Student: The target is a phosphohistidine phosphatase from Salinivirgaceae: MKRLVLVRHGKADQSGLVDNDFERTLIKKGQKDARFIAGVLKDQGLKPDLLITSDAFRAFETAKIFADILGYNPDKILKEHFLYDGYTTGQLIDFIAQQAGTSETIFVFGHNPFISQSGIRLSKNFHQSFPTSGCLGLKFDHENWNVDPGTGEIDFFEFPKKYM

The starting nanobody, numbered sequentially, is: EVQLVESGGGLVQPGGSLRLSCAASGFTISDFAMAWFRQAPGKEREFVAESFDPDDTDYGASVVGRFTMSRDDSKNTVYLQMNSLRAEDTAVYYCAAMDKYDPEPDEWYWGQGTLVTVSS

Co-folded model of the target and the binder:
């Protein structure tokens, strides 16, 4: 049983005056929402074996918040620029399979539209766009991480507005 | 019933600016993720920007820092401010919408497009 958790970064600064989109950071609401959602996952008993994140500041900050709450060493978080630049779902799966080792629960932190597209293409029946701090858990009945698209069963879809 | 109508395209010199508008009818944009895509001749459609909520926007790497998407939910309209335009920005620009909470299979609603030409 392989579990993939797809996470869109928390709410970030949208002032429009930041010179560098890559360096936009989470606002306080984004930090609080990320902590809350990570807490929901912790209460469900999730323990990550591997965290992979876009290296954009807002995604990496979200991953660090999840690492703290879920008891994962933040120094072991893998940062990957392609998660910021864009990718196909196939490229994401190939990368995961290459990096996974013995991992059974893997978290990937990224951006729309690619994180939403991956959720849709990997799942049997997920059809939604991710809000910020949205988390989709997919389960695959596979021996390795070369999972078949469209076979992921929805374990959960958590997002801040669900609890408001 | 559902309609997205883009406007504001045209011919512009490199380094110039344009502002695109997309008027929506038949639905309330506050219930939808709104986006801009573009398609250059002979190329695949490319993501430009997405606004899930008014203060929640992501940009494609090729346009970040130069383009600004905004939305005015009271006018049911989204905008794309395009600055520092380059020849590579020449494309048909499409407005798109997706229901946030109950989309049927991976389905965007598309506008007809508006042509932007950046010529030296």

Tutor: All structures and outcomes here are model predictions, untested by experiment.

Student: What do E50L and D56Y do in the binder's CDR2?

Tutor: They are predicted to be neutral. The start has no reliable docking position. Here L50 rests against target Q117 and Y56 against target T88, without benefit, so the start remains the current lead.

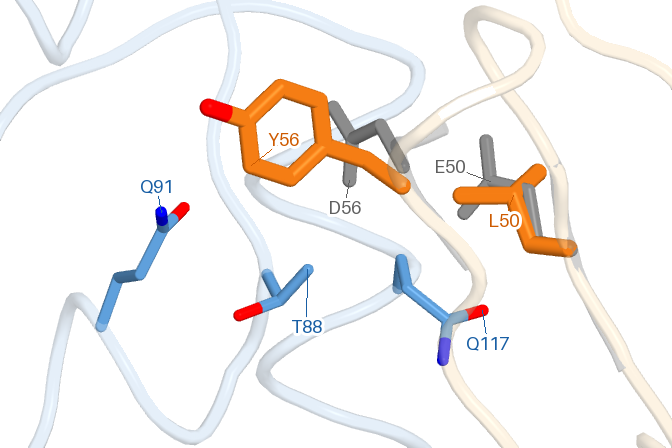
E50L and D56Y near target T88, Q91 and Q117, with the old binder overlaid on the new pose (old side chains gray, new orange, target blue). Throughout, dashed lines are the polar contacts of just the one model drawn; the text follows the consensus of the predictions, so the two can differ.

Student: And D56L, with E104Q and P105F in CDR3?

Tutor: That design scores below the start. Neither docks convincingly, so contacts cannot explain the difference.

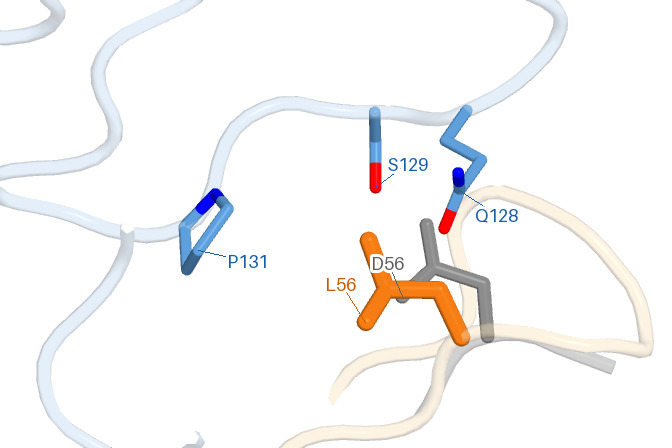
D56L near target Q128, S129 and P131, with the old binder overlaid.

Student: What about F52L and D53S in CDR2?

Tutor: The pair is predicted to be deleterious. It removes an aromatic ring and a charge, and placement stays uncertain.

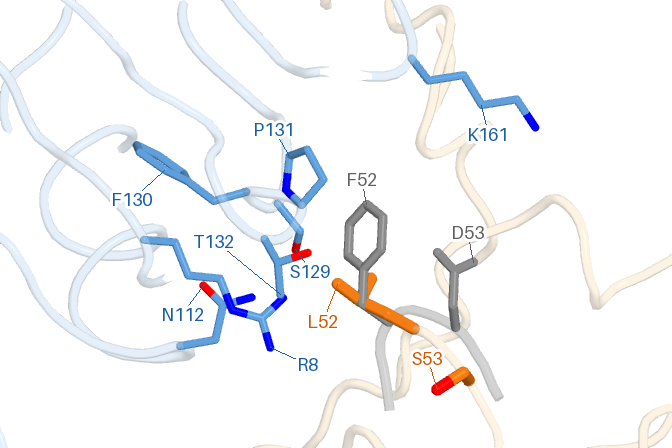
F52L and D53S near target R8, S129, F130 and P131.

Student: Suppose we try F52Y, Y101N and P103E?

Tutor: This is inferior by the score. A ring stays at 52 while one leaves CDR3, but no dependable pose shows which change matters.

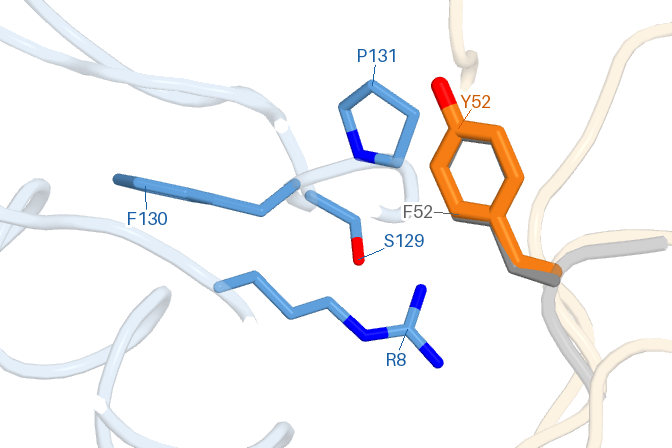
F52Y near target R8, S129, F130 and P131.

Student: How do Y59R, K100L and Y101N fare?

Tutor: They score below the start, again without settled docking. Both designs with Y101N fall behind, though neither isolates it.

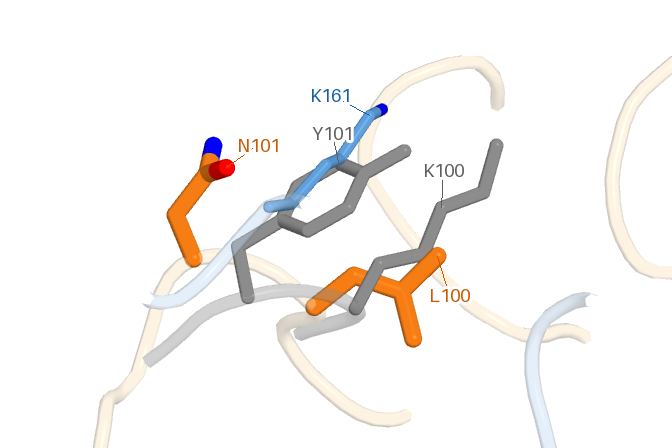
K100L and Y101N near target K161, with the old binder overlaid.

Student: What happens with D102Q and E104L?

Tutor: They are predicted to be beneficial, giving a new current lead. A credible pose appears, with binder Q102 grazing target Q128 and L104 grazing target H127. Such light contacts explain little; shedding two negative charges from CDR3 may help the loop settle.

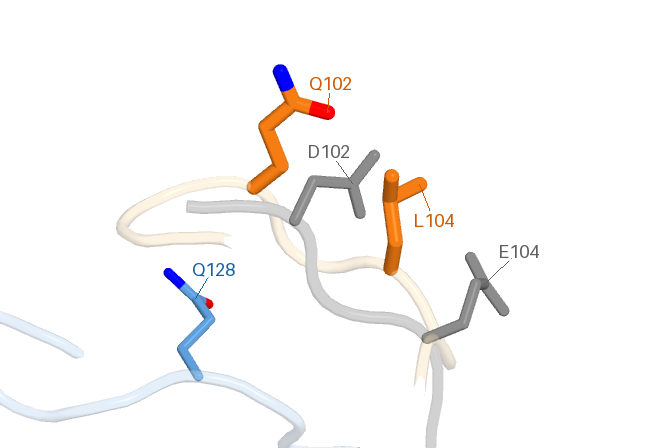
D102Q and E104L near target Q128.

Student: From there, what about F52W, D56L and Y59I?

Tutor: The design scores far below the current lead and loses its defined pose. Binder F52 had packed against target S129, F130 and P131, while D56 formed a salt bridge with target R8. Tryptophan may be too bulky, and leucine cannot pair with a charge. Y59 had no stable contact.

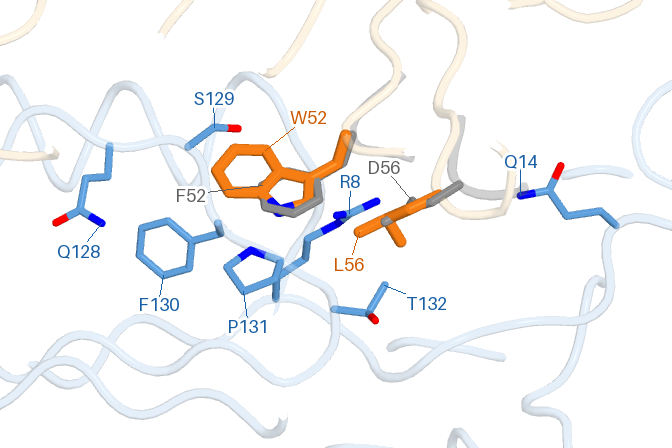
F52W and D56L overlaid on the earlier pose, near target R8, S129, F130 and P131.

Student: And M98L with P105A in CDR3?

Tutor: This is far superior by the score and becomes the current lead. Binder L98 keeps methionine's contacts with target I120 and Q128 and adds S129. A105, like the proline, only brushes target H127. Binder D99 now lies against Q128 and makes a backbone-to-backbone hydrogen bond with S129, suggesting that the pair seats the loop better.

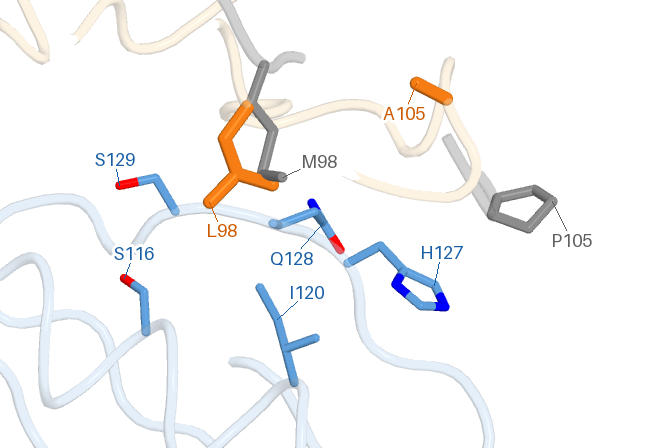
M98L and P105A near target I120, H127, Q128 and S129.

Student: What do T57D and D58V do in CDR2?

Tutor: They are predicted to be strongly deleterious, and docking becomes uncertain. Binder T57 had a backbone hydrogen bond with target Q14, and D58 had salt bridges with target R8 and R24. Valine cannot replace those bridges, but neither mutation is isolated.

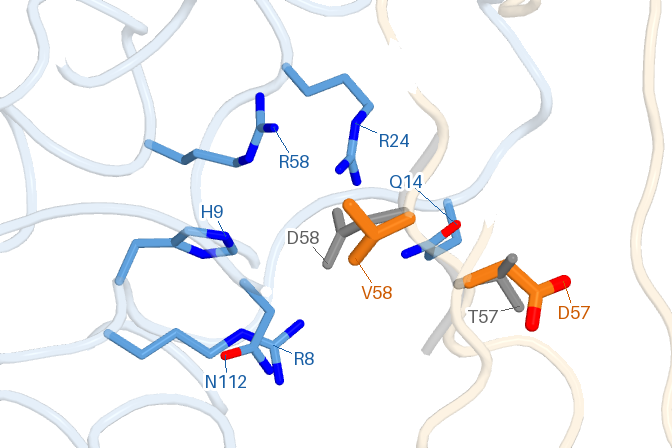
T57D and D58V overlaid on the earlier pose, near target R8, Q14 and R24.

Student: How about L98M and D99E?

Tutor: They score far below the current lead. Binder M98 touches target Q128 and S129 but misses I120. E99 has a backbone hydrogen bond with Q128, while the one with S129 disappears, as does binder E50's bond to target N112. The longer side chains may shift the loop.

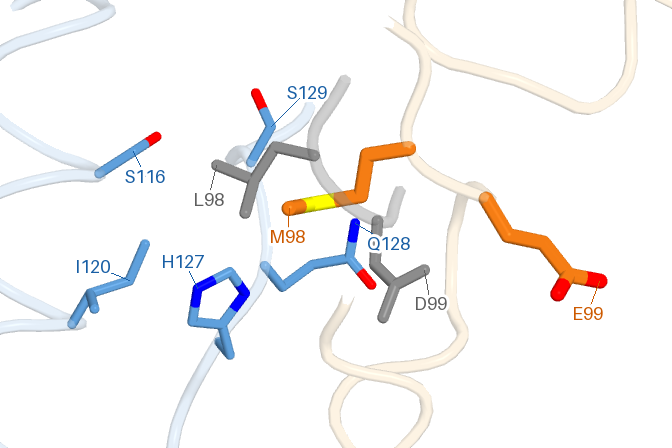
L98M and D99E near target I120, Q128 and S129.

Student: And D58W with D106N?

Tutor: That is far inferior by the score, with no trustworthy pose. Binder D58 had paired with target R8 and R24, and D106 had a backbone hydrogen bond with target H127. Asparagine could in principle keep that bond, so the bulky, uncharged tryptophan is a plausible cause.

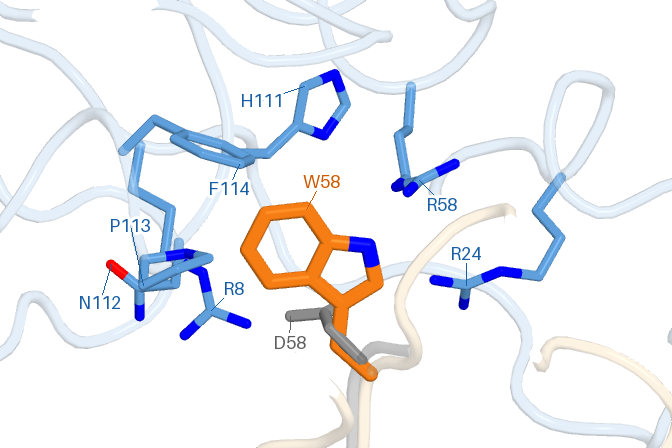
D58W overlaid on the earlier pose, near target R8, R24 and N112.

Student: What about D56W, D58Y and Y101F?

Tutor: The set is predicted to be highly deleterious, leaving placement unresolved. Large rings replace both binder aspartates that paired with target R8, probably a poor exchange. Binder Y101 had packed against target P131, F159 and K161 and made a backbone hydrogen bond with Q128, roles phenylalanine could plausibly fill.

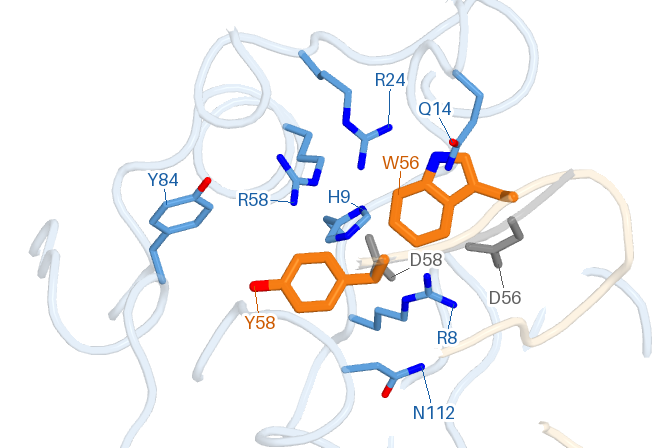
D56W and D58Y overlaid on the earlier pose, near target R8, Q14 and R24.

Student: What comes of D58V with D99R?

Tutor: It scores well below the current lead. Binder V58 gives up the salt bridges and rests on target N112. R99, like E99, bonds with target Q128 instead of S129, and binder L98 leaves target I120. Despite new contacts from binder P103, a long residue at 99 again seems to displace CDR3.

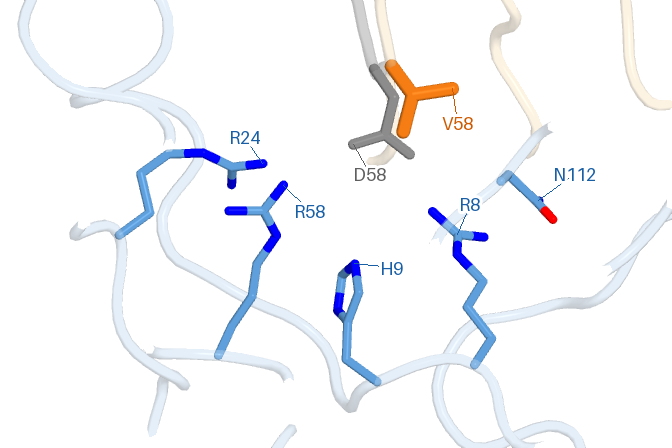
D58V near target R8, R24 and N112.

Student: And F52M, D99R and Y101F?

Tutor: This design is much inferior by the score. Binder F101 preserves tyrosine's contacts, but M52 misses target F130, and R99 only skims target Q128, without the S129 bond. Binder K100 also approaches target K161, where like charges may repel.

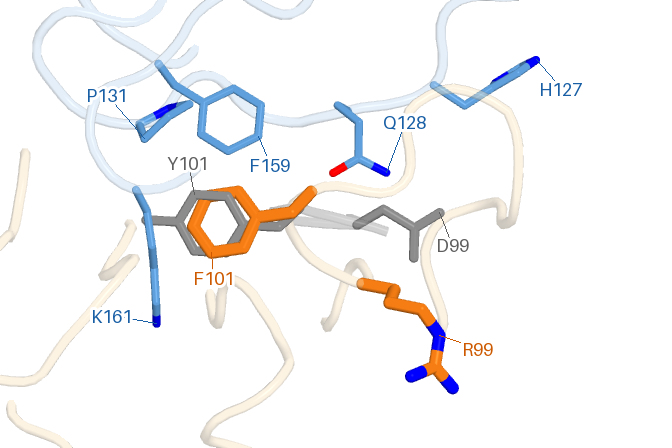
Y101F and D99R near target Q128, P131, F159 and K161.

Student: How do F52K, D55E and D106N fare?

Tutor: They score far below the current lead, with no reliable docking. Lysine puts a charge where binder F52 covered target F130 and P131. Glutamate lengthens binder D55, which had a salt bridge with target K11. Either could hurt, and D106N, at the H127 contact, cannot be excluded.

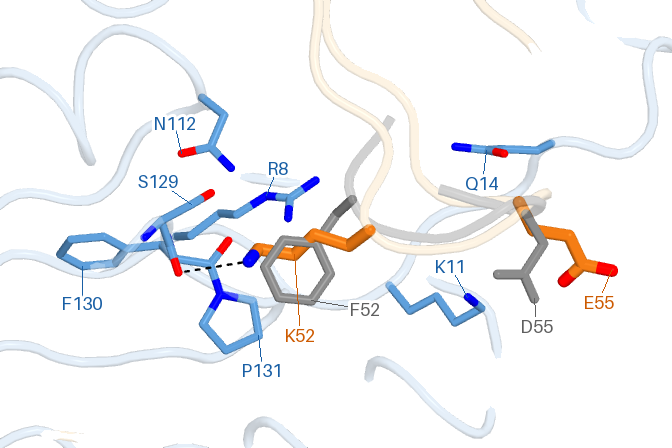
F52K and D55E near target K11, S129, F130 and P131.

Student: What about F52L, D56N and T57V?

Tutor: They are predicted to be strongly deleterious, and the pose is lost. Leucine lacks the flat ring that covered target S129 to P131, and asparagine lacks the charge that paired with target R8. Binder T57's backbone bond with target Q14 may be disturbed too.

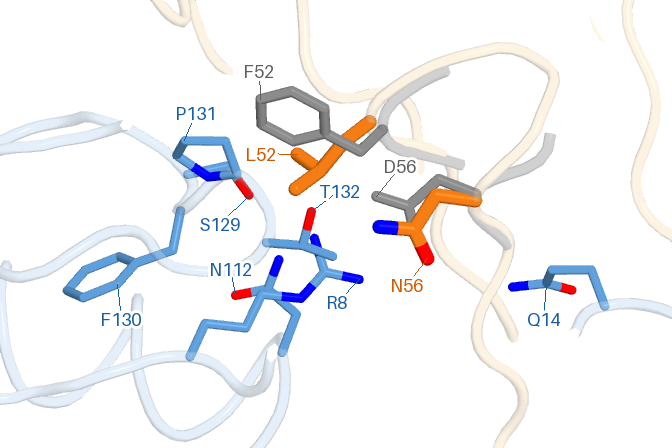
F52L and D56N overlaid on the earlier pose, near target R8, S129, F130 and P131.

Student: And D58V, L98I and D99G?

Tutor: The combination scores above the current lead and replaces it. Binder V58 again rests on target N112, so its former salt bridges are dispensable here. I98 touches target H127 and Q128, leaving I120 and S129. G99 keeps the backbone bond with S129 that glutamate and arginine lost. That may be the key difference, though I98 could also contribute.

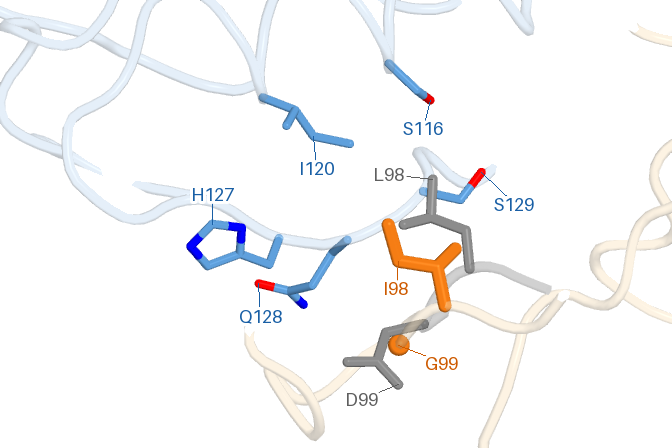
L98I and D99G near target I120, H127, Q128 and S129.

Student: What do T57D, D106E and W108I do?

Tutor: They are predicted to be beneficial and are carried forward. Binder position 57 has no stable contact before or after, and E106 retains the backbone bond with target H127. Unlike the tryptophan, binder I108 packs against target I120 and H127, while G99 gains a backbone bond with H127. Better hydrophobic fit may help, though the three mutations aren't separated.

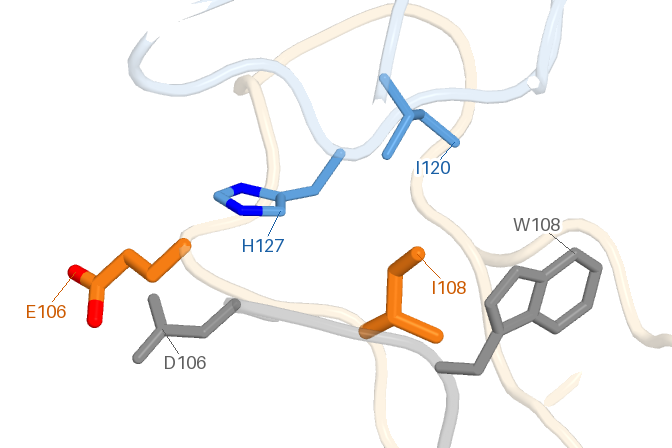
D106E and W108I near target I120 and H127.

Student: Which design is best overall?

Tutor: That last one, which scores far above the start and has a confidently modelled interface. It carries T57D, D58V, M98I, D99G, D102Q, E104L, P105A, D106E and W108I: EVQLVESGGGLVQPGGSLRLSCAASGFTISDFAMAWFRQAPGKEREFVAESFDPDDDVYGASVVGRFTMSRDDSKNTVYLQMNSLRAEDTAVYYCAAIGKYQPLAEEIYWGQGTLVTVSS

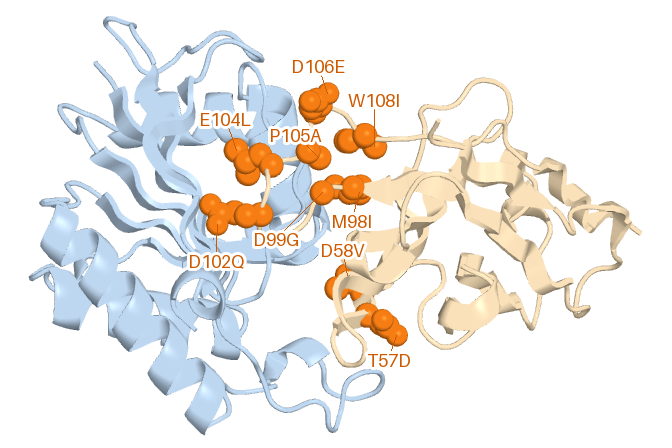
The final complex, target pale blue and binder pale orange, with side chains that differ from the start as orange spheres.

Student: So what does this target want from a binder?

Tutor: The predictions favor a CDR3 whose backbone hydrogen-bonds along target H127 to S129, through binder positions 99, 101, 105 and 106. Glycine or aspartate at 99 preserves the S129 bond. Branched hydrophobic residues suit 98 and 108, near target Q128 and I120 respectively, and the uncharged Q102 and L104 suit the loop's middle.

They also favor rings around target P131: binder F52 beside F130, and Y101 beside F159 and K161. Binder D55 and D56 supply negative charges for target K11 and R8. Binder E50 hydrogen-bonds with target S129, and framework F47 rests on target P113.

The models argue against long side chains at 99, large rings at 58, replacing F52 and losing the charge at 56, although each of these was only tried alongside other mutations.